Designing a Minibinder for a Cereibacter Head Decoration Protein

A tyrosine stands out at this site on the Cereibacter head decoration protein, with a ring for packing and a strand backbone for hydrogen bonding. Nonpolar residues and a few charged ones lie nearby.

Target sequence: MAPLIKPPSLGDLVKYELEPNFTRETVTLRAGTAYPLGAVLGLVATGPDAGRFAFAADEAETGETAAAAVLLEPVDATEGERRGTVLRRGPAILSRAELVFDPSLGDESQRAGRIAELTDLGLVVRETA

Starting binder, 89 residues: DELEELIDEIEKWIKKIVKADSKEEAKEYIQKAKNVAKKIENVKIQKMYLSLLQFLYLLVEDDFDPEEFKGPVIFKAFNIVKEFLEKHQ

Predicted complex (target, then binder):
Amino acid sequence: MAPLIKPPSLGDLVKYELEPNFTRETVTLRAGTAYPLGAVLGLVATGPDAGRFAFAADEAETGETAAAAVLLEPVDATEGERRGTVLRRGPAILSRAELVFDPSLGDESQRAGRIAELTDLGLVVRETA
Amino acid sequence: DELEELIDEIEKWIKKIVKADSKEEAKEYIQKAKNVAKKIENVKIQKMYLSLLQFLYLLVEDDFDPEEFKGPVIFKAFNIVKEFLEKHQ
Repeated sequence: MAPLIKPPSLGDLVKYELEPNFTRETVTLRAGTAYPLGAVLGLVATGPDAGRFAFAADEAETGETAAAAVLLEPVDATEGERRGTVLRRGPAILSRAELVFDPSLGDESQRAGRIAELTDLGLVVRETA
Repeated sequence: DELEELIDEIEKWIKKIVKADSKEEAKEYIQKAKNVAKKIENVKIQKMYLSLLQFLYLLVEDDFDPEEFKGPVIFKAFNIVKEFLEKHQ
């Protein structure tokens, strides 16, 4: 295994945020996954987990396909749903390099589509080296 | 009302930012809007508009492209702030 390096920080992900009291919310993350800081999340629309957030996925019968939030802290929900703080809306500027996408979004056009959806929320994603 | 007039003037400068042909023009218009925002007496409202204008400045500085720097993103940010202030007066 490679040596540990400094884990991503909130300051690496969020380059500008107008007002945390407005742009952030506490939400519930669907059980079954550990979500890293920077996870691009969608809103579960149907089923027993409706109203929870999970990775925005390429195809999901329960509806979490559009990007709806970005996770601002790591949340380990593998053994049960957990609360987490998300960036729910802008104005804010995010680092592209620090976003983490569901593995089903393997194509750059799929990831770009989710970034466009974040832009619709006022979350501007900027390229960084 | 005096606050409404100041906000309308800020919006007019924001419209000019959208149509700017260069970084230098956009920054000039942002500074003009900041000068108007500084006249707002309510400190919370003033700070929020100055923060919005700083957001626009950062967008102009890093990613300015007249063809991609379209009005919808800027106007969305302005409207988001306006709605926030109306809900949390």

All structures and effects here are computed, and none has been confirmed by experiment.

The binder begins with its third helix against target Y16, L18 and I93, and its fourth against target F22, P91 and D120. Each candidate alters the current lead and is compared with it. Changes, and the residues they replace, always belong to the binder.

What follows from P to E at position 66 and K to N at position 76? P66 has no steady contact, while K76 forms a salt bridge and a hydrogen bond with target D120.

Prediction: Affinity increases, and both changes are kept. N76 loses the salt bridge but retains the bond to the D120 backbone, and binder D63 gains a salt bridge with target R126. A short amide may be enough at 76, though either change could be responsible.

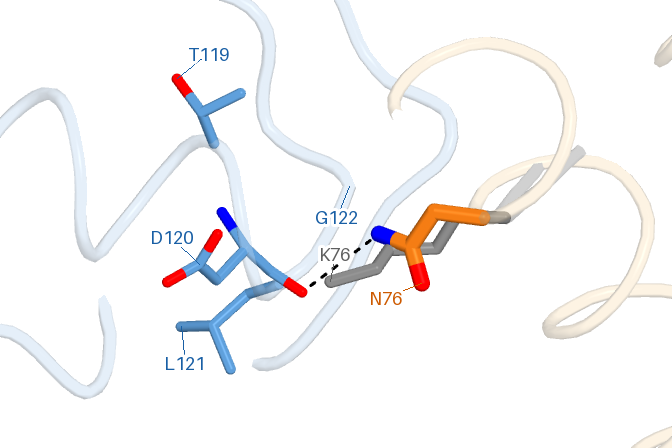
K to N at position 76 near target T119 and D120, with the old side chain gray, the new orange and the target blue. Dashes in these pictures mark polar contacts in a single prediction; the text counts only contacts that most of the models share.

How does the binder take L to K at position 59, V to E at 73 and A to V at 77? L59 rests on target V124, V73 grazes T119 and V124, and A77 meets P91.

Prediction: Affinity decreases sharply, and no reliable binding arrangement emerges. Charges near nonpolar surface, or crowding at P91, could explain it.

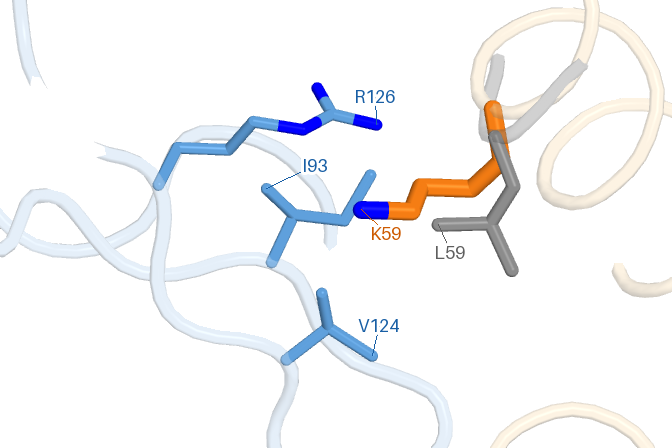
L to K at position 59, overlaid on the earlier pose near target I93, V124 and R126.

What about K to E at position 12, Q to K at 54 and K to S at 70? Only Q54 touches the target, at Y16.

Prediction: This candidate comes out ahead and becomes the current lead. K54 still lies against Y16, and lysine's long chain may suit the ring. Binder E68 gains contact with target V124, while binder L58 loses a backbone bond to R126. No single change can be credited.

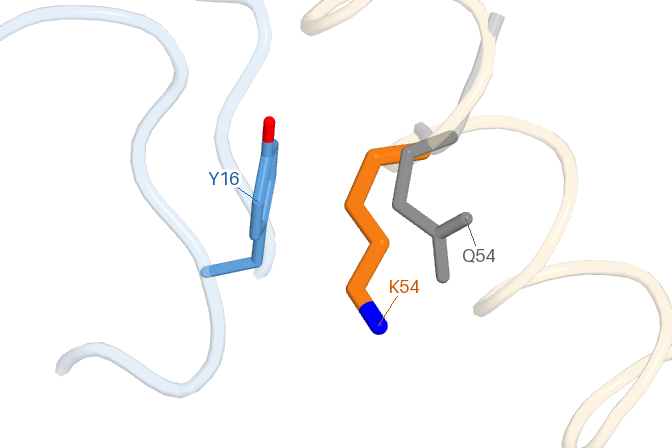
Q to K at position 54 beside target Y16.

What happens with F to A at position 55, D to G at 62 and F to M at 84? F55 spans target Y16, P91, A92, I93 and V124, D62 pairs with R126, and F84 meets F22.

Prediction: The candidate falls far behind, with no dependable pose. Removing the central ring probably leaves a cavity, though the other changes may contribute.

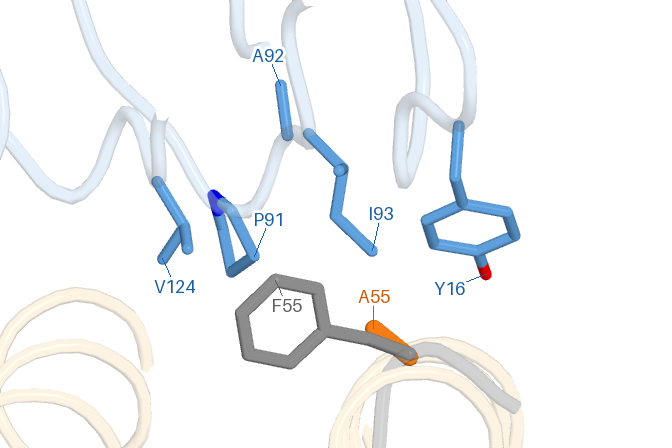
F to A at position 55 among target Y16, P91, A92, I93 and V124.

Where do E to R at position 68 and N to Y at 76 lead? E68 lies against target V124, and N76 bonds to the backbone of T119 and D120.

Prediction: Affinity drops steeply and the pose becomes uncertain. Tyrosine may be too bulky for those backbone bonds, and arginine could repel target R126.

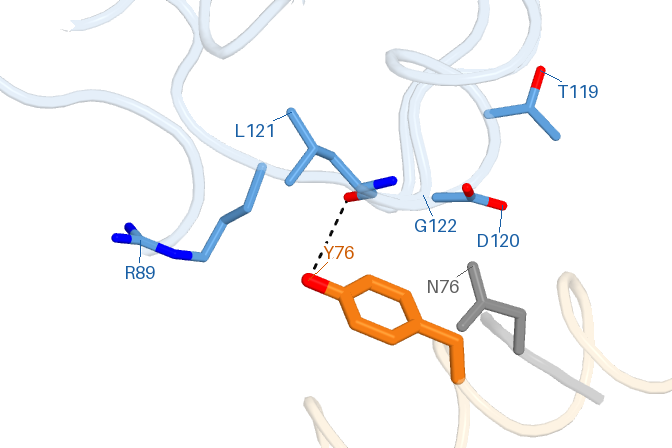
N to Y at position 76 near target T119, D120 and L121.

What is the effect of L to Y at position 58 and D to N at 62? L58 touches target Y16 and I93, and D62 forms a salt bridge with R126.

Prediction: Affinity decreases. Y58 keeps only Y16, and neutral N62 scarcely reaches R126. Binder S51 loses its bond to Y16 and binder F55 loses V124, suggesting that the helix shifts.

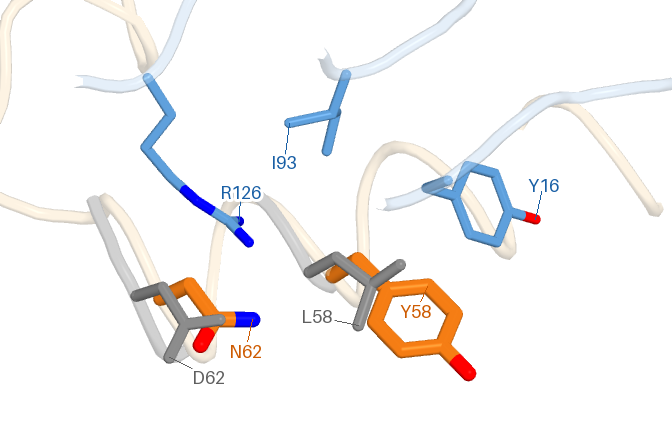
L to Y at position 58 and D to N at 62, with target Y16, I93 and R126.

How do F to Y at position 55 and E to I at 66 fare? F55 fills the central nonpolar patch, while E66 makes no lasting contact.

Prediction: They come out far behind. Y55 keeps the other partners but loses target V124, as does binder E68. The added hydroxyl likely fits poorly in these nonpolar surroundings.

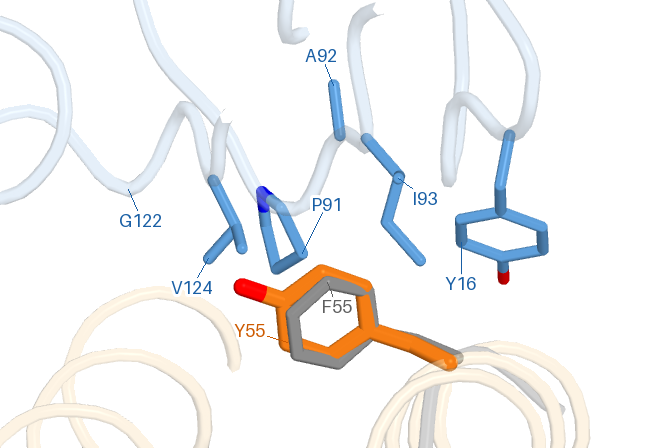
F to Y at position 55 among target Y16, P91, I93 and V124.

What comes of L to W at position 52 and A to F at 77? L52 brushes target L18 and P91, and A77 sits against P91.

Prediction: Affinity decreases greatly, leaving no trustworthy pose. There is probably too little room by P91 for one or both rings.

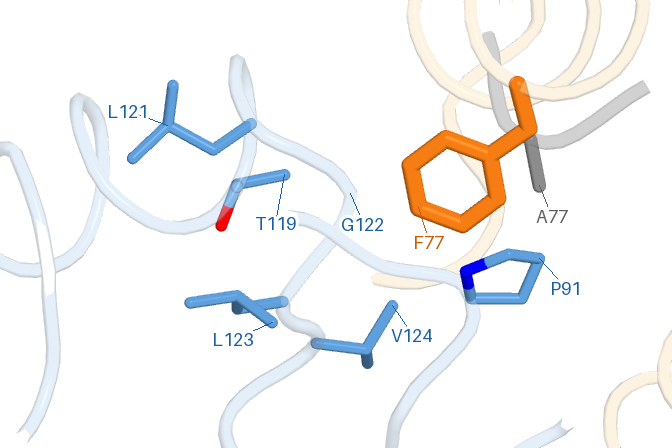
A to F at position 77 near target P91, L121 and V124.

What about F to Q at position 55 with D to E at 62? F55 covers the patch around target I93, and D62 pairs with R126.

Prediction: This candidate lands far behind, without a settled pose. Glutamate preserves the charge, so the polar amide in the nonpolar patch is the likelier cause.

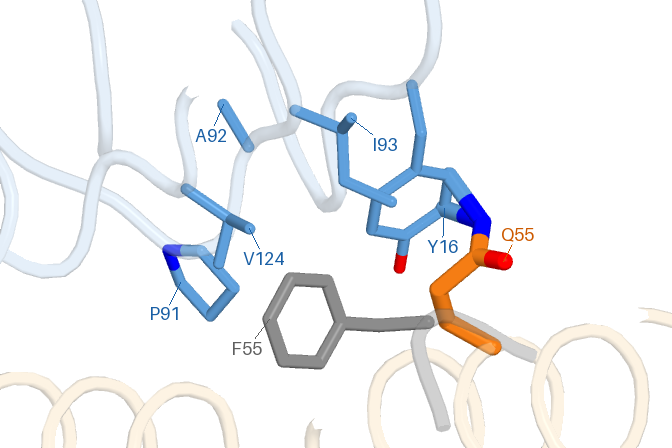
F to Q at position 55 among target Y16, P91, I93 and V124.

What results from S to F at position 51 and L to F at 59? S51 touches target L18 and makes a backbone hydrogen bond with Y16, while L59 rests on I93.

Prediction: Affinity falls a long way. F51 touches L18 and E19 but loses the bond, and F59 only skims V124. Binder L58 loses I93 and binder D62 stops packing against R126, as if the rings prop the helix away.

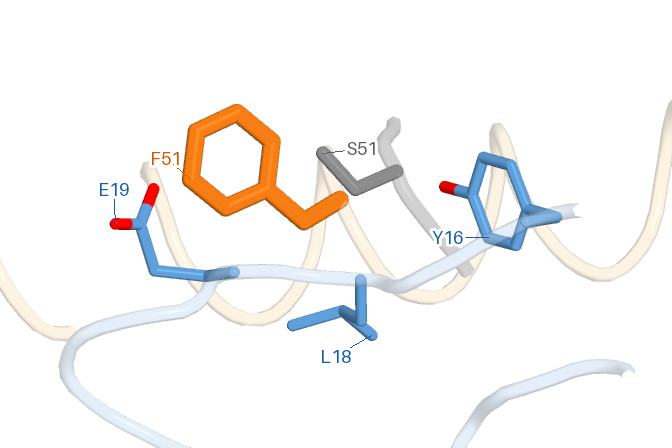
S to F at position 51 near target Y16, L18 and E19.

How does the design respond to M to A at position 48 and F to L at 84? M48 reaches target L18, E19 and F22, and F84 also meets F22.

Prediction: It ends far behind, and its placement is unreliable. Shrinking both side chains probably leaves F22 poorly covered.

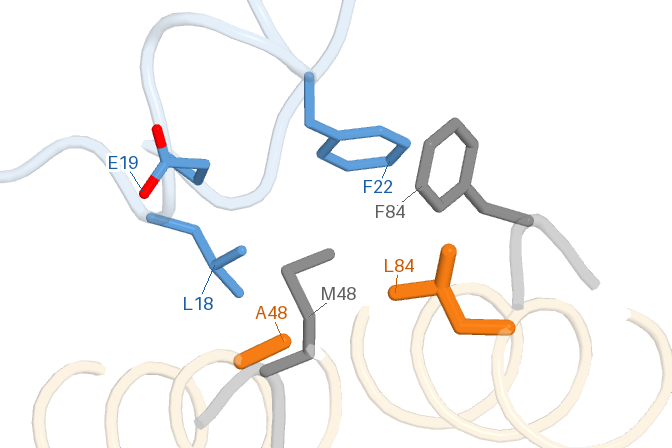
M to A at position 48 and F to L at 84, overlaid on the earlier pose near target L18, E19 and F22.

What follows from K to H at position 44 and S to G at 51? K44 has no steady partner, while S51 meets target Y16 and L18.

Prediction: Affinity increases greatly, giving a new current lead. G51 gives up L18 but keeps the backbone bond to Y16. Having no side chain may let the helix settle closer, though H44, which makes no steady contact, could also matter.

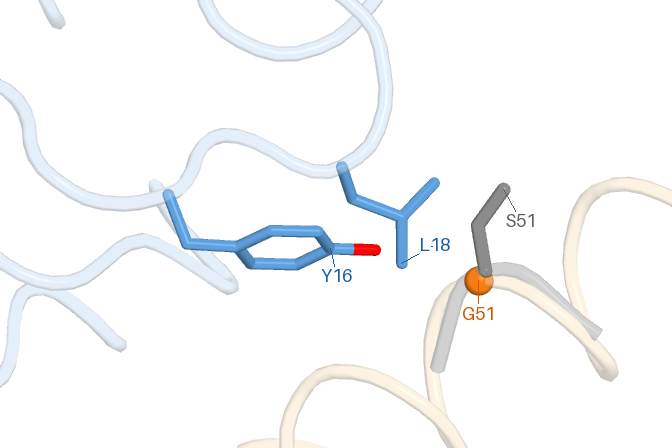
S to G at position 51 beside target Y16 and L18.

What happens with L to K at position 59 and F to M at 84? L59 contacts target I93, and F84 contacts F22.

Prediction: The candidate comes out far behind. M84 still touches F22, but K59 trades I93 for V124. Binder F55 loses A92 and binder E68 loses V124, so the charge may disturb the nonpolar center.

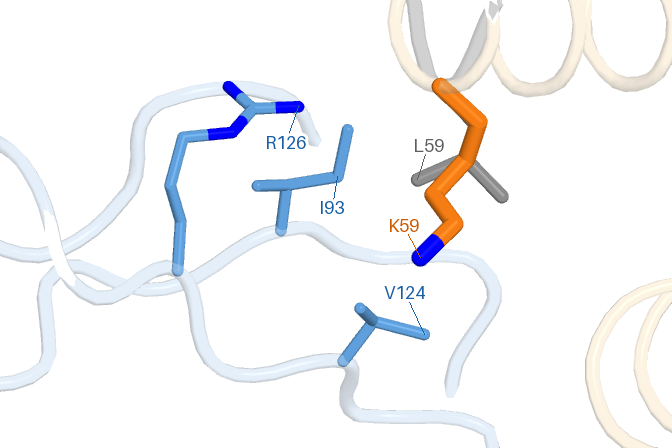
L to K at position 59 near target I93, V124 and R126.

What about M to F at position 48, D to E at 62 and E to T at 68? M48 spans target L18, E19 and F22, D62 pairs with R126, and E68 touches V124.

Prediction: Affinity decreases sharply. F48 keeps only L18 and T68 loses contact. E62 holds its salt bridge, but binder D63 loses its own. Despite new contacts elsewhere, a rigid ring seems a poor substitute for flexible methionine.

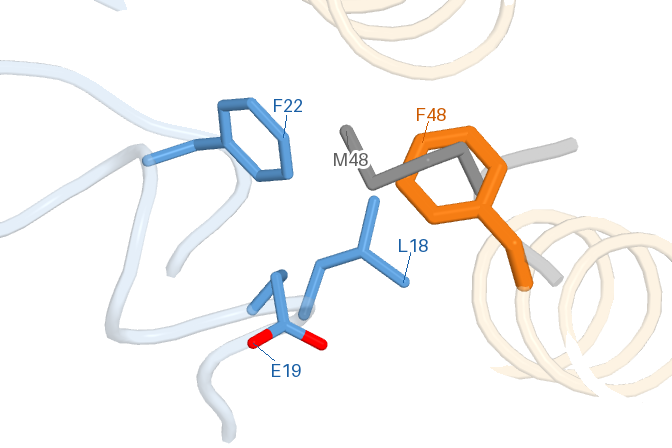
M to F at position 48 near target L18, E19 and F22.

How do D to E at position 62 and F to H at 84 fare? D62 forms a salt bridge with target R126, and F84 lies against F22.

Prediction: They come out ahead, and both are carried forward. H84 keeps a flat ring against F22, and E62 touches R126 without the salt bridge. These contacts do not explain the gain.

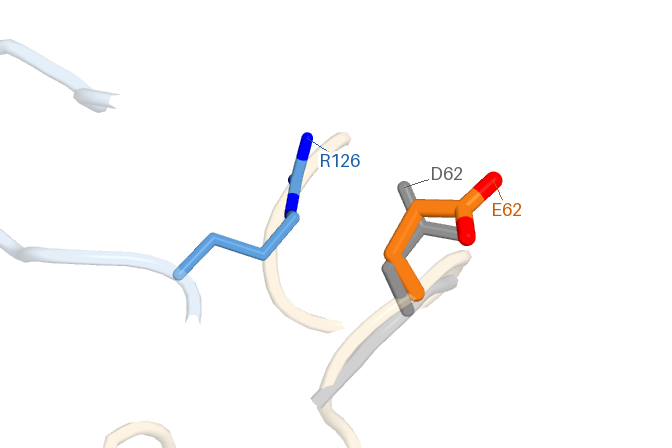
D to E at position 62 beside target R126.

What is the effect of K to E at position 23, F to M at 55 and V to A at 73? K23 has no steady contact, F55 fills the central patch, and V73 meets target T119.

Prediction: Affinity decreases greatly. M55 misses target V124, although A73 and binder L59 now reach it. Binder M48 loses E19 and binder N76 loses its bond to D120, suggesting that the smaller side chains unsettle the fit.

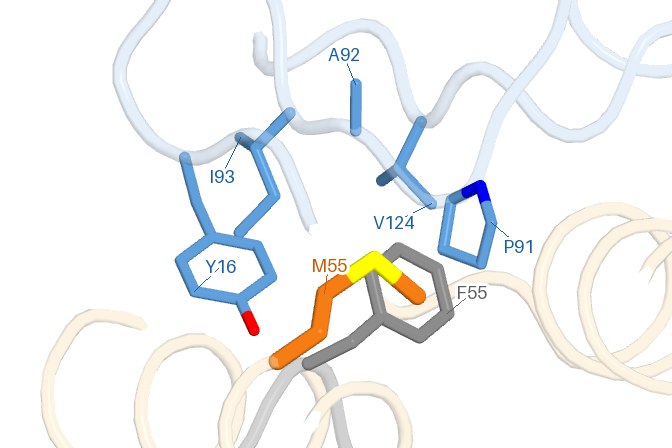
F to M at position 55 among target Y16, P91, I93 and V124.

What if F to M at position 55 comes with G to A at 71? F55 reaches from target Y16 to V124, while G71 has no lasting contact.

Prediction: This candidate comes out behind. A71 adds no contact and M55 again misses V124, so methionine seems to fill the patch less fully.

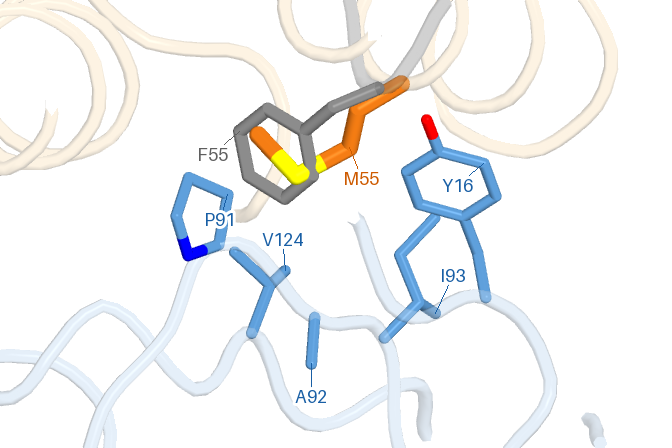
F to M at position 55 near target Y16, A92 and V124.

And what if F to M at position 55 is paired only with V to A at 73? F55 covers the central patch, and V73 touches target T119.

Prediction: Affinity drops steeply. M55 misses V124, A73 only grazes T119 and V124, and binder N76 loses its bond to D120. The larger loss than in the previous candidate suggests that valine at 73 helps seat the fourth helix.

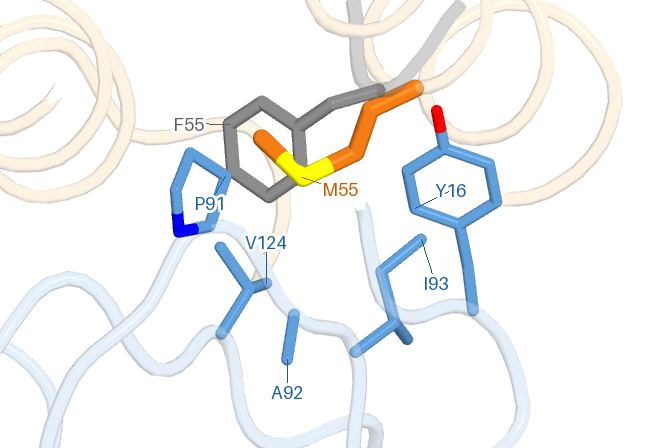
F to M at position 55 beside target P91, I93 and V124.

What comes of E to K at position 24, N to D at 42 and E to L at 67? None of these residues steadily touches the target.

Prediction: Affinity decreases. The new residues make no steady contact either. Binder L58 gains a backbone bond to target R126, while binder L59 loses I93 and binder E68 loses V124. The cause is unclear.

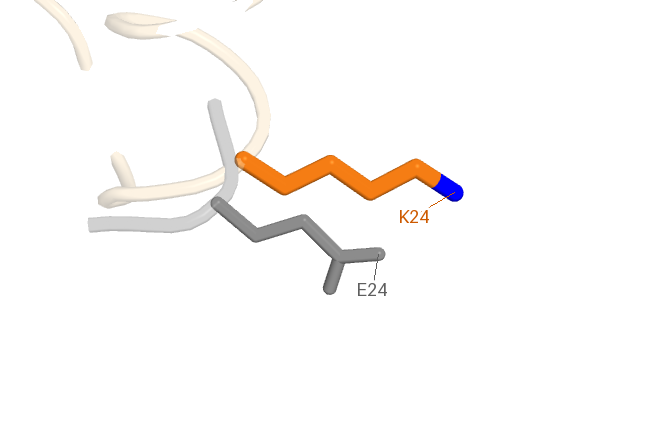
E to K at position 24, with no target residue close enough to draw.

The best design is the lead that gained E62 and H84, and it also carries E12, H44, G51, K54, E66, S70 and N76. It has a confidently modelled interface and comes out far ahead of the start in the prediction.

Final sequence: DELEELIDEIEEWIKKIVKADSKEEAKEYIQKAKNVAKKIENVHIQKMYLGLLKFLYLLVEEDFDEEEFSGPVIFNAFNIVKEHLEKHQ

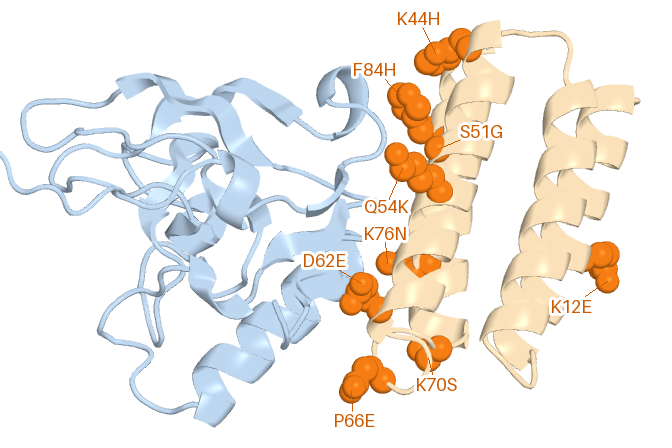
The final complex, with the target pale blue, the binder pale orange and side chains that differ from the start as orange spheres.

The predictions favor phenylalanine at binder position 55, covering target Y16, P91, A92, I93 and V124, with leucines at 58 and 59 against I93. Beside target Y16, they favor glycine at 51 for the backbone bond and accept lysine at 54. Around target F22, they favor flexible methionine at 48 and a flat ring at 84. The fourth helix does best with valine at 73, small alanine at 77 against target P91, and asparagine at 76 bonding to the target backbone. Acidic residues at 62 and 63 suit target R126, and glutamate at 68 rests on V124.

The predictions disfavor smaller or more polar residues at 55, a positive charge at 59, and bulky rings at 48, 51, 52, 58, 59, 76 or 77. Because every candidate combines changes, these preferences remain inferences about individual positions.